Substitutions in a nanobody modelled against a bacterial thioesterase

The target was a thioesterase from an Anaerolineales bacterium, and the sequence used may represent a single domain of the protein.

Target sequence: MQRDDFSFWHRYQLNLHEVGGDGSLHDFHAVQLANAALSHFLRAHDCQLARLGTPPYFRTRWVTVELNPPAPFDSWLEFGVRVAGINEARVHFEVVAYRPDVVEPVLICQLEWEQVDRAGRPAPLTAAQIANLTGRAT

Starting nanobody (VHH): DVQLVESGGGLVQPGGSLRLSCAASESIVSRNDMAWYRQGPGEQRELVAVIFISGGLVYADSVKGRFTISRDNAKNMVYLLMSNLRPEDTAVYYCNRLLPTPWGQGTQVTVSS

Predicted starting complex, target first:
Amino acid sequence: MQRDDFSFWHRYQLNLHEVGGDGSLHDFHAVQLANAALSHFLRAHDCQLARLGTPPYFRTRWVTVELNPPAPFDSWLEFGVRVAGINEARVHFEVVAYRPDVVEPVLICQLEWEQVDRAGRPAPLTAAQIANLTGRAT
Amino acid sequence: DVQLVESGGGLVQPGGSLRLSCAASESIVSRNDMAWYRQGPGEQRELVAVIFISGGLVYADSVKGRFTISRDNAKNMVYLLMSNLRPEDTAVYYCNRLLPTPWGQGTQVTVSS
């Protein structure tokens, strides 16, 4: 996985509470930050998928997180976000975070979401949703 | 090195049919979810049909029941069979990966009496 795999970027400066005593990023904060970056991606792609109380809904099917070398608490992180795949009702996002000028990512997060109807059954993405997810950010 | 070449467009009467073809370089078709898009005069490009690697299909509401997307992995080809064409289907049609690379020139479809 390389920086060139991503065209959407979001910068974030770590807060003190997000790192441990050794300066490493806590796993639950890593997931929280990855989701925040994903929200910025979705907004930039005109994909306000999580409109409160309005079906169809997205639910998380699974999340994986890989944490690498410590990220000092006042460091800037550069978050890359991309859609890695779509399969009917499911969307696979990749979210990575880098320190500036460092080749190795400090965070690699994979997320799979599934769109469901009011009854909780898989609801395939529409052509419009797919076009927004896979189009250019503005 | 990716190249996508659309062909098969033309002038057709309402209710007519056309079959568009997309020739892709190398093994792009077998390794990617593929799609057809279209862009009418002064309009934004819109997604028309998707064929996923899994074989799943998605169509825009405006073309459901009239258009069929398919592919031939061995020939690196994607097709769009358009039937019962309407004047509002007039557009330049493009194929691409669902996560798009640079666009080809497209192929013009004109539906007019």

The site comprised a strand from Val83 to Asn87, the adjoining loop residue Glu88, and a second segment running from the loop residues Leu125 and Thr126 into a helix bearing Ala127, Ile130, Ala131 and Thr134. Residues are numbered sequentially along each chain, without an antibody numbering scheme. Every structure and outcome described here reflects a prediction model's view of the interface, and none was measured in a laboratory.

In the starting design, the nanobody's framework residue Leu47 lay against target Ala127, Ile130 and Ala131. In CDR2, Phe52 met Ile86 and Asn87, while Val58 met Ala127 and Ile130. In CDR3, Leu98 rested on Ile130 and Leu99 on Thr134. Each round altered the nanobody of the best design so far and was compared with that design.

1. With Asp33Asn, in CDR1, predicted affinity was higher. The aspartate had only grazed target Ile86, whereas the asparagine formed hydrogen bonds to the Ile86 backbone and to Asn87. An amide can donate hydrogen bonds as well as accept them, and it carries no charge to be stripped of water, which probably suited this strand. Nanobody Tyr37 also gained a hydrogen bond to target Thr134, although Phe52 lost its packing on Ile86, and Val58 and Leu98 theirs on Ile130. Asn33 was carried forward.

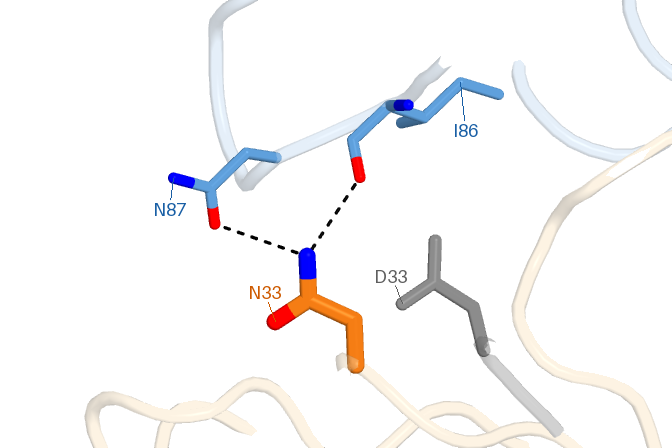
Asp33Asn beside target Ile86 and Asn87, with the old side chain in gray, the new one in orange and target residues in blue. The close-ups each come from a single predicted structure, whose polar contacts are dashed; only those that persist from model to model count as bonds in the text.

2. Phe52Trp + Leu98Ser was predicted to diminish binding greatly. The nanobody adopted a different pose, in which position 52 left target Asn87 and Glu88 to lie on Val83, Ala84, Gly85, Ile86 and Thr134, with a hydrogen bond to the Ile86 backbone. Leu98 had packed against Ile86, but the small, polar serine merely brushed Thr134. Losing a hydrophobic CDR3 contact may have allowed the shift, though this round could not separate the two substitutions. Neither was kept.

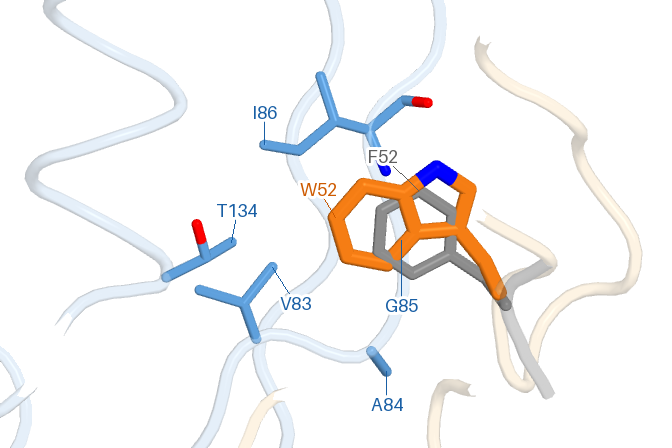
Phe52Trp with target Val83, Ala84, Gly85, Ile86 and Thr134, the old binder superimposed on the new pose.

3. Phe52Ile was computed to be highly unfavorable. The phenyl ring had rested on target Asn87 and Glu88, and with isoleucine the model could not place the nanobody reliably. A branched aliphatic chain remains hydrophobic but lacks the broad, flat face that this surface may have required. Phe52 stayed.

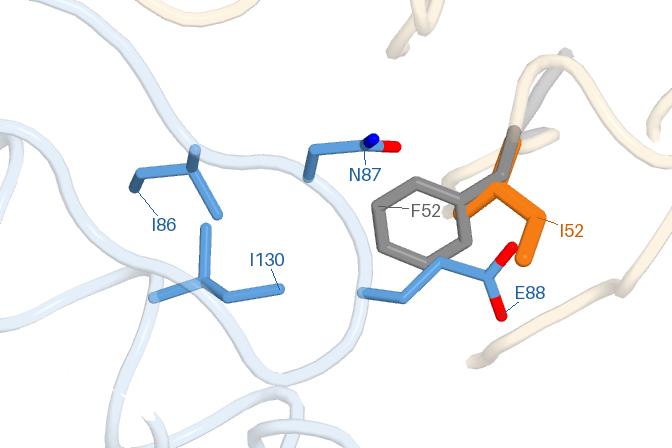
Phe52Ile near target Ile86, Asn87, Glu88 and Ile130, the variant superimposed on the earlier design's pose.

4. For Phe52Leu + Leu99Met, predicted affinity was much lower. No dependable pose emerged, so nothing could be identified in place of the contacts of Phe52 with target Asn87 and Glu88, or of Leu99 with Ala84. Removal of the ring was the likelier cause, given round 3, but both positions had changed. The pair was discarded.

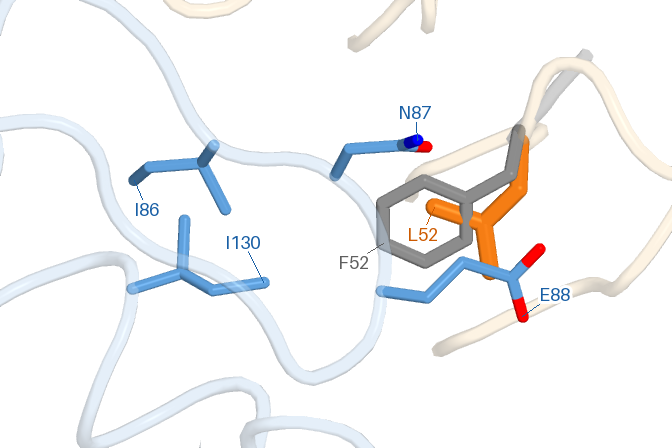
Phe52Leu near target Ile86, Asn87, Glu88 and Ile130, the variant superimposed on the earlier design's pose.

5. Phe52Thr was expected to reduce affinity sharply. The ring's packing on target Asn87 and Glu88 gave way to an uncertain placement of the nanobody. Threonine offered a hydroxyl to these polar neighbours, but that apparently could not make up for the lost aromatic surface, and it was not retained.

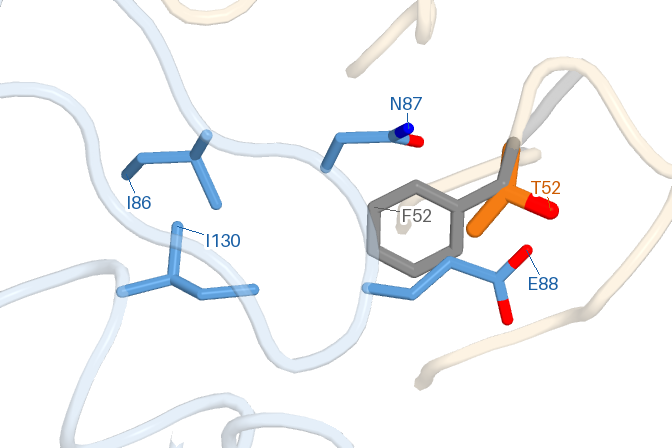
Phe52Thr near target Ile86, Asn87, Glu88 and Ile130, the variant superimposed on the earlier design's pose.

6. Leu99Met left predicted affinity essentially unchanged. Leucine had packed against target Ala84, which the more flexible methionine touched only lightly. Tolerance of this substitution on its own pointed further to Phe52Leu as the source of the loss in round 4. The best design so far kept Leu99.

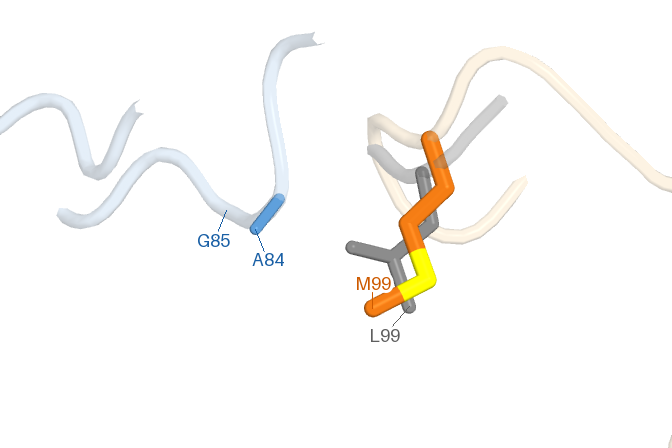
Leu99Met beside target Ala84 and Gly85.

7. Asn33Asp + Val50Phe was computed to be strongly unfavorable. The model found no convincing arrangement of the complex. Restoring aspartate removed the amide that had bonded to target Ile86 and Asn87, while CDR2 position 50, previously just within reach of Ile130, received a much bulkier side chain. The starting design had formed an interface with Asp33, so crowding by Phe50 may have compounded the loss. Both were dropped.

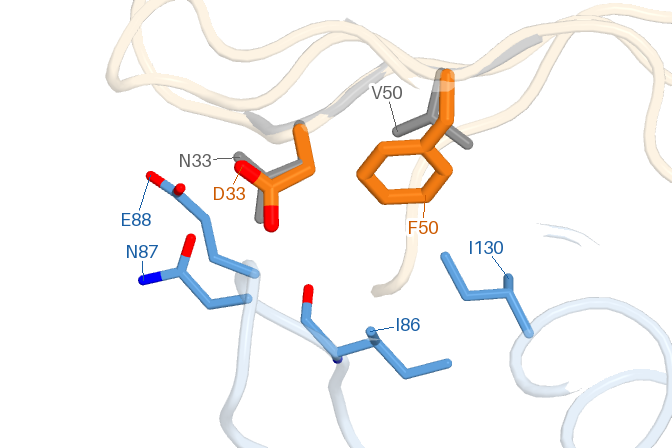
Asn33Asp + Val50Phe near target Ile86, Asn87, Glu88 and Ile130, the variant superimposed on the earlier design's pose.

8. Asn33Asp + Phe52Met was predicted to diminish binding severely. The pose was again unreliable. These substitutions took away both the amide bonded to target Ile86 and Asn87 and the ring lying on Asn87 and Glu88, so their effects could not be apportioned. The result was nevertheless consistent with the other non-aromatic residues tried at position 52, and the variant was set aside.

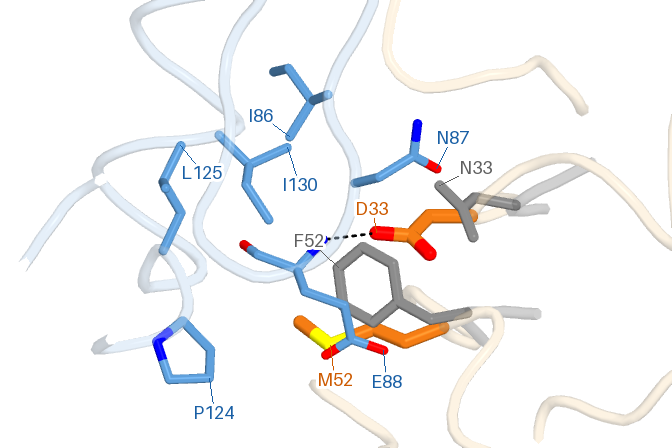
Asn33Asp + Phe52Met with target Ile86, Asn87, Glu88, Pro124, Leu125 and Ile130.

9. Phe52Trp + Leu99Ile was expected to enhance affinity. The larger indole kept the contacts with target Asn87 and Glu88 and also reached Ile86 and Ile130, spanning strand and helix. Position 99 exchanged Ala84 for Val83, Gly85 and Ile86. Nanobody Leu98 regained Ile130, while Tyr37 lost its hydrogen bond to Thr134 and Leu47 its contact with Ala131. Broader hydrophobic packing plausibly explained the gain, though neither substitution could be credited alone. Tryptophan was evidently acceptable here, which suggested that Ser98 had contributed to the loss in round 2. Both substitutions entered the best design so far.

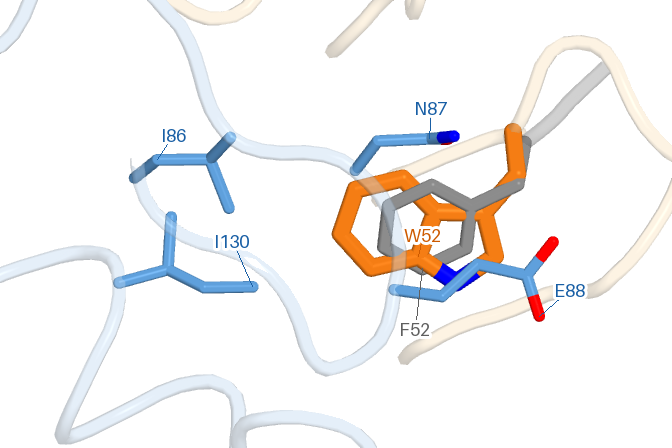
Phe52Trp with target Ile86, Asn87, Glu88 and Ile130.

10. Leu98Ile + Ile99Val made little difference to predicted binding. Isoleucine at position 98 preserved the packing on target Ile86 and Ile130, while the shorter valine kept Gly85 but lost Val83 and Ile86. These CDR3 positions seemed to accept modest changes of shape among nonpolar residues. Leu98 and Ile99 remained.

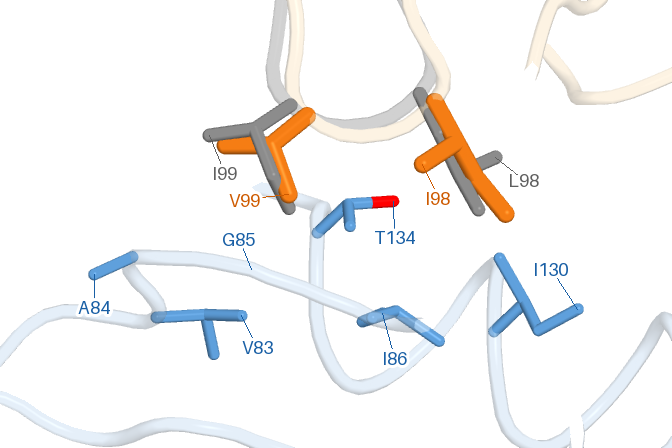
Leu98Ile + Ile99Val with target Val83, Ala84, Gly85, Ile86, Ile130 and Thr134.

11. With Val58Phe, predicted affinity was far lower. Valine had sat against target Ala127 in the helix, and the phenylalanine variant could not be positioned with confidence. The ring may have been a poor fit where a compact side chain had sufficed. Val58 was retained.

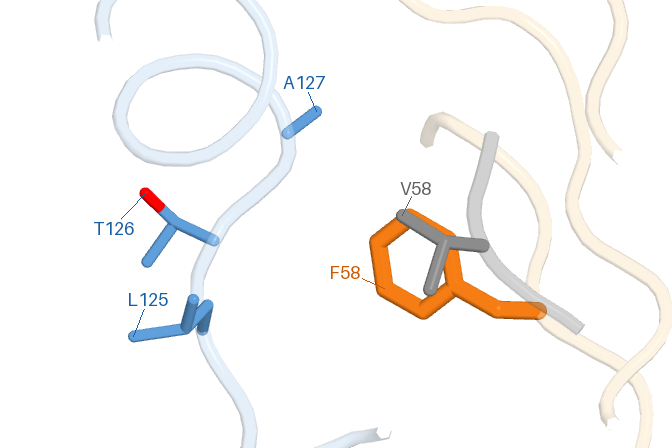
Val58Phe beside target Leu125, Thr126 and Ala127.

12. Asn33Ser was computed to be unfavorable. The hydrogen bonds to the target's Ile86 backbone and Asn87 gave way to glancing contacts, and nanobody Leu98 lost its packing on Ile130. Serine, although neutral and polar, was probably too short to bridge the same gap. Asn33 stayed in place.

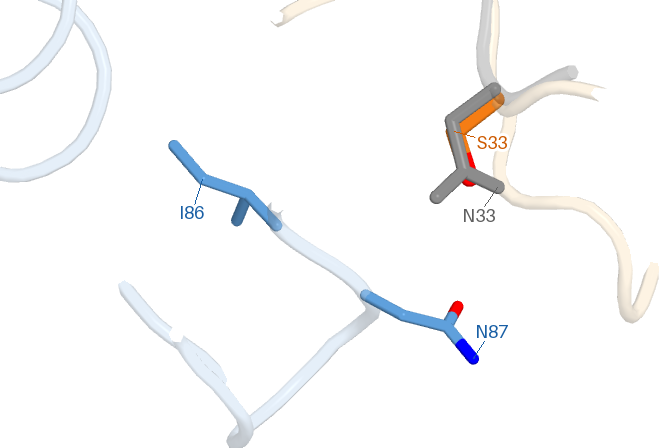
Asn33Ser beside target Ile86 and Asn87.

13. Gly56Ser + Leu57Thr, both in CDR2, was predicted to boost binding. Neither original residue had made steady contact with the target. Ser56 only skimmed Glu88, Thr57 still had no consistent partner, and nanobody Leu98 lost its contact with Ile86. The contacts therefore did not explain the gain, although an effect on the conformation of CDR2 was possible. The pair was carried forward.

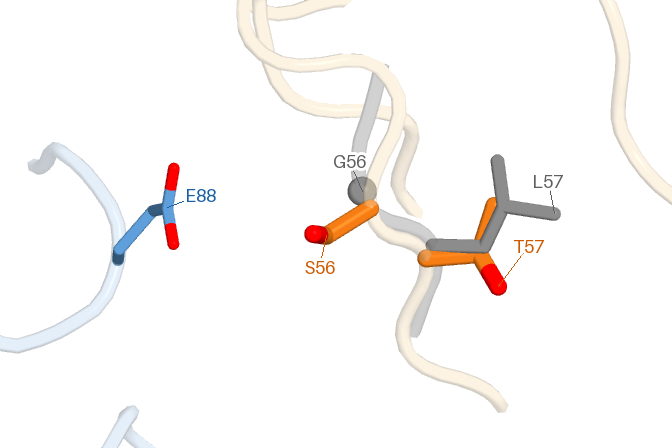
Gly56Ser + Leu57Thr near target Glu88.

14. Val58Phe, applied to this updated design, was expected to reduce affinity greatly. Phenylalanine packed against target Thr126 and Ala127, just as valine had. In CDR3, Leu98 regained Ile86 and Ile99 lost Val83. These small shifts hardly accounted for so large a penalty, but together with round 11 the result suggested that position 58 accommodated the ring poorly. The substitution was rejected.

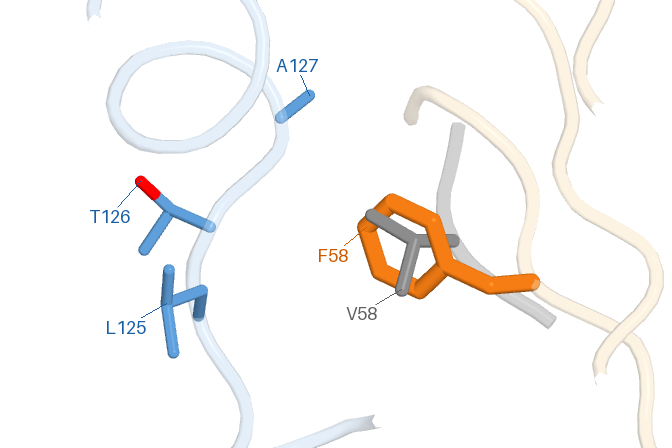
Val58Phe with target Leu125, Thr126 and Ala127.

15. For Val58Phe + Ile99Leu, predicted affinity was lower. Position 58 still met target Thr126 and Ala127, while position 99 went from covering Val83, Ala84 and Gly85 to Ala84 alone. Elsewhere, nanobody Tyr37 hydrogen-bonded to Thr134, Leu98 packed on Ile86 and Pro100 on Val83. The penalty was milder than with Val58Phe alone, perhaps because leucine allowed a compensating adjustment, so the loss could not simply be assigned to Ile99Leu. Neither substitution was adopted.

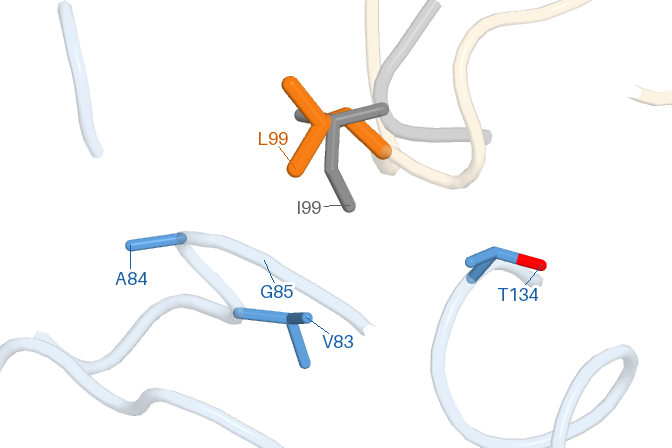
Ile99Leu with target Val83, Ala84, Gly85 and Thr134.

The best design overall was that of round 13, carrying Asp33Asn + Phe52Trp + Gly56Ser + Leu57Thr + Leu99Ile. Its predicted affinity was much higher than that of the starting design, and its interface was modelled with confidence.

Final nanobody: DVQLVESGGGLVQPGGSLRLSCAASESIVSRNNMAWYRQGPGEQRELVAVIWISGSTVYADSVKGRFTISRDNAKNMVYLLMSNLRPEDTAVYYCNRLIPTPWGQGTQVTVSS

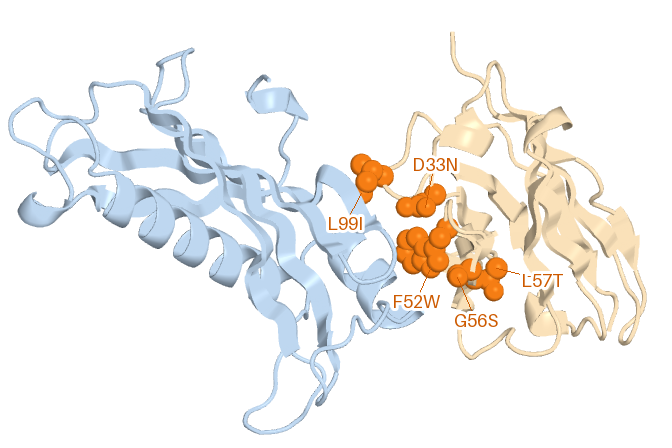
The whole final complex, with the target in pale blue, the nanobody in pale orange and the side chains that differ from the start as orange spheres.

Against this target, the predictions favored a polar anchor on the strand surrounded by well-fitted nonpolar packing. Nanobody position 33 did best as asparagine, whose amide bonded to the target's Ile86 backbone and Asn87. Position 52 called for an aromatic ring, with tryptophan covering Ile86, Asn87, Glu88 and Ile130 in the final design, and nearby Ser54 hydrogen-bonded to Glu88. Ser56 and Thr57 were favored as a pair, for reasons that remained unclear. On the helix side, Leu47 lay against target Ala127 and Ile130, and a compact Val58 against Thr126 and Ala127. CDR3 was suited by aliphatic residues, with some latitude in shape: Leu98 against Ile130, and Ile99 along Val83, Ala84 and Gly85. The predictions argued against aspartate or serine at position 33, non-aromatic residues at 52 and phenylalanine at 58, and less conclusively against phenylalanine at 50 and serine at 98, each tested only alongside another substitution.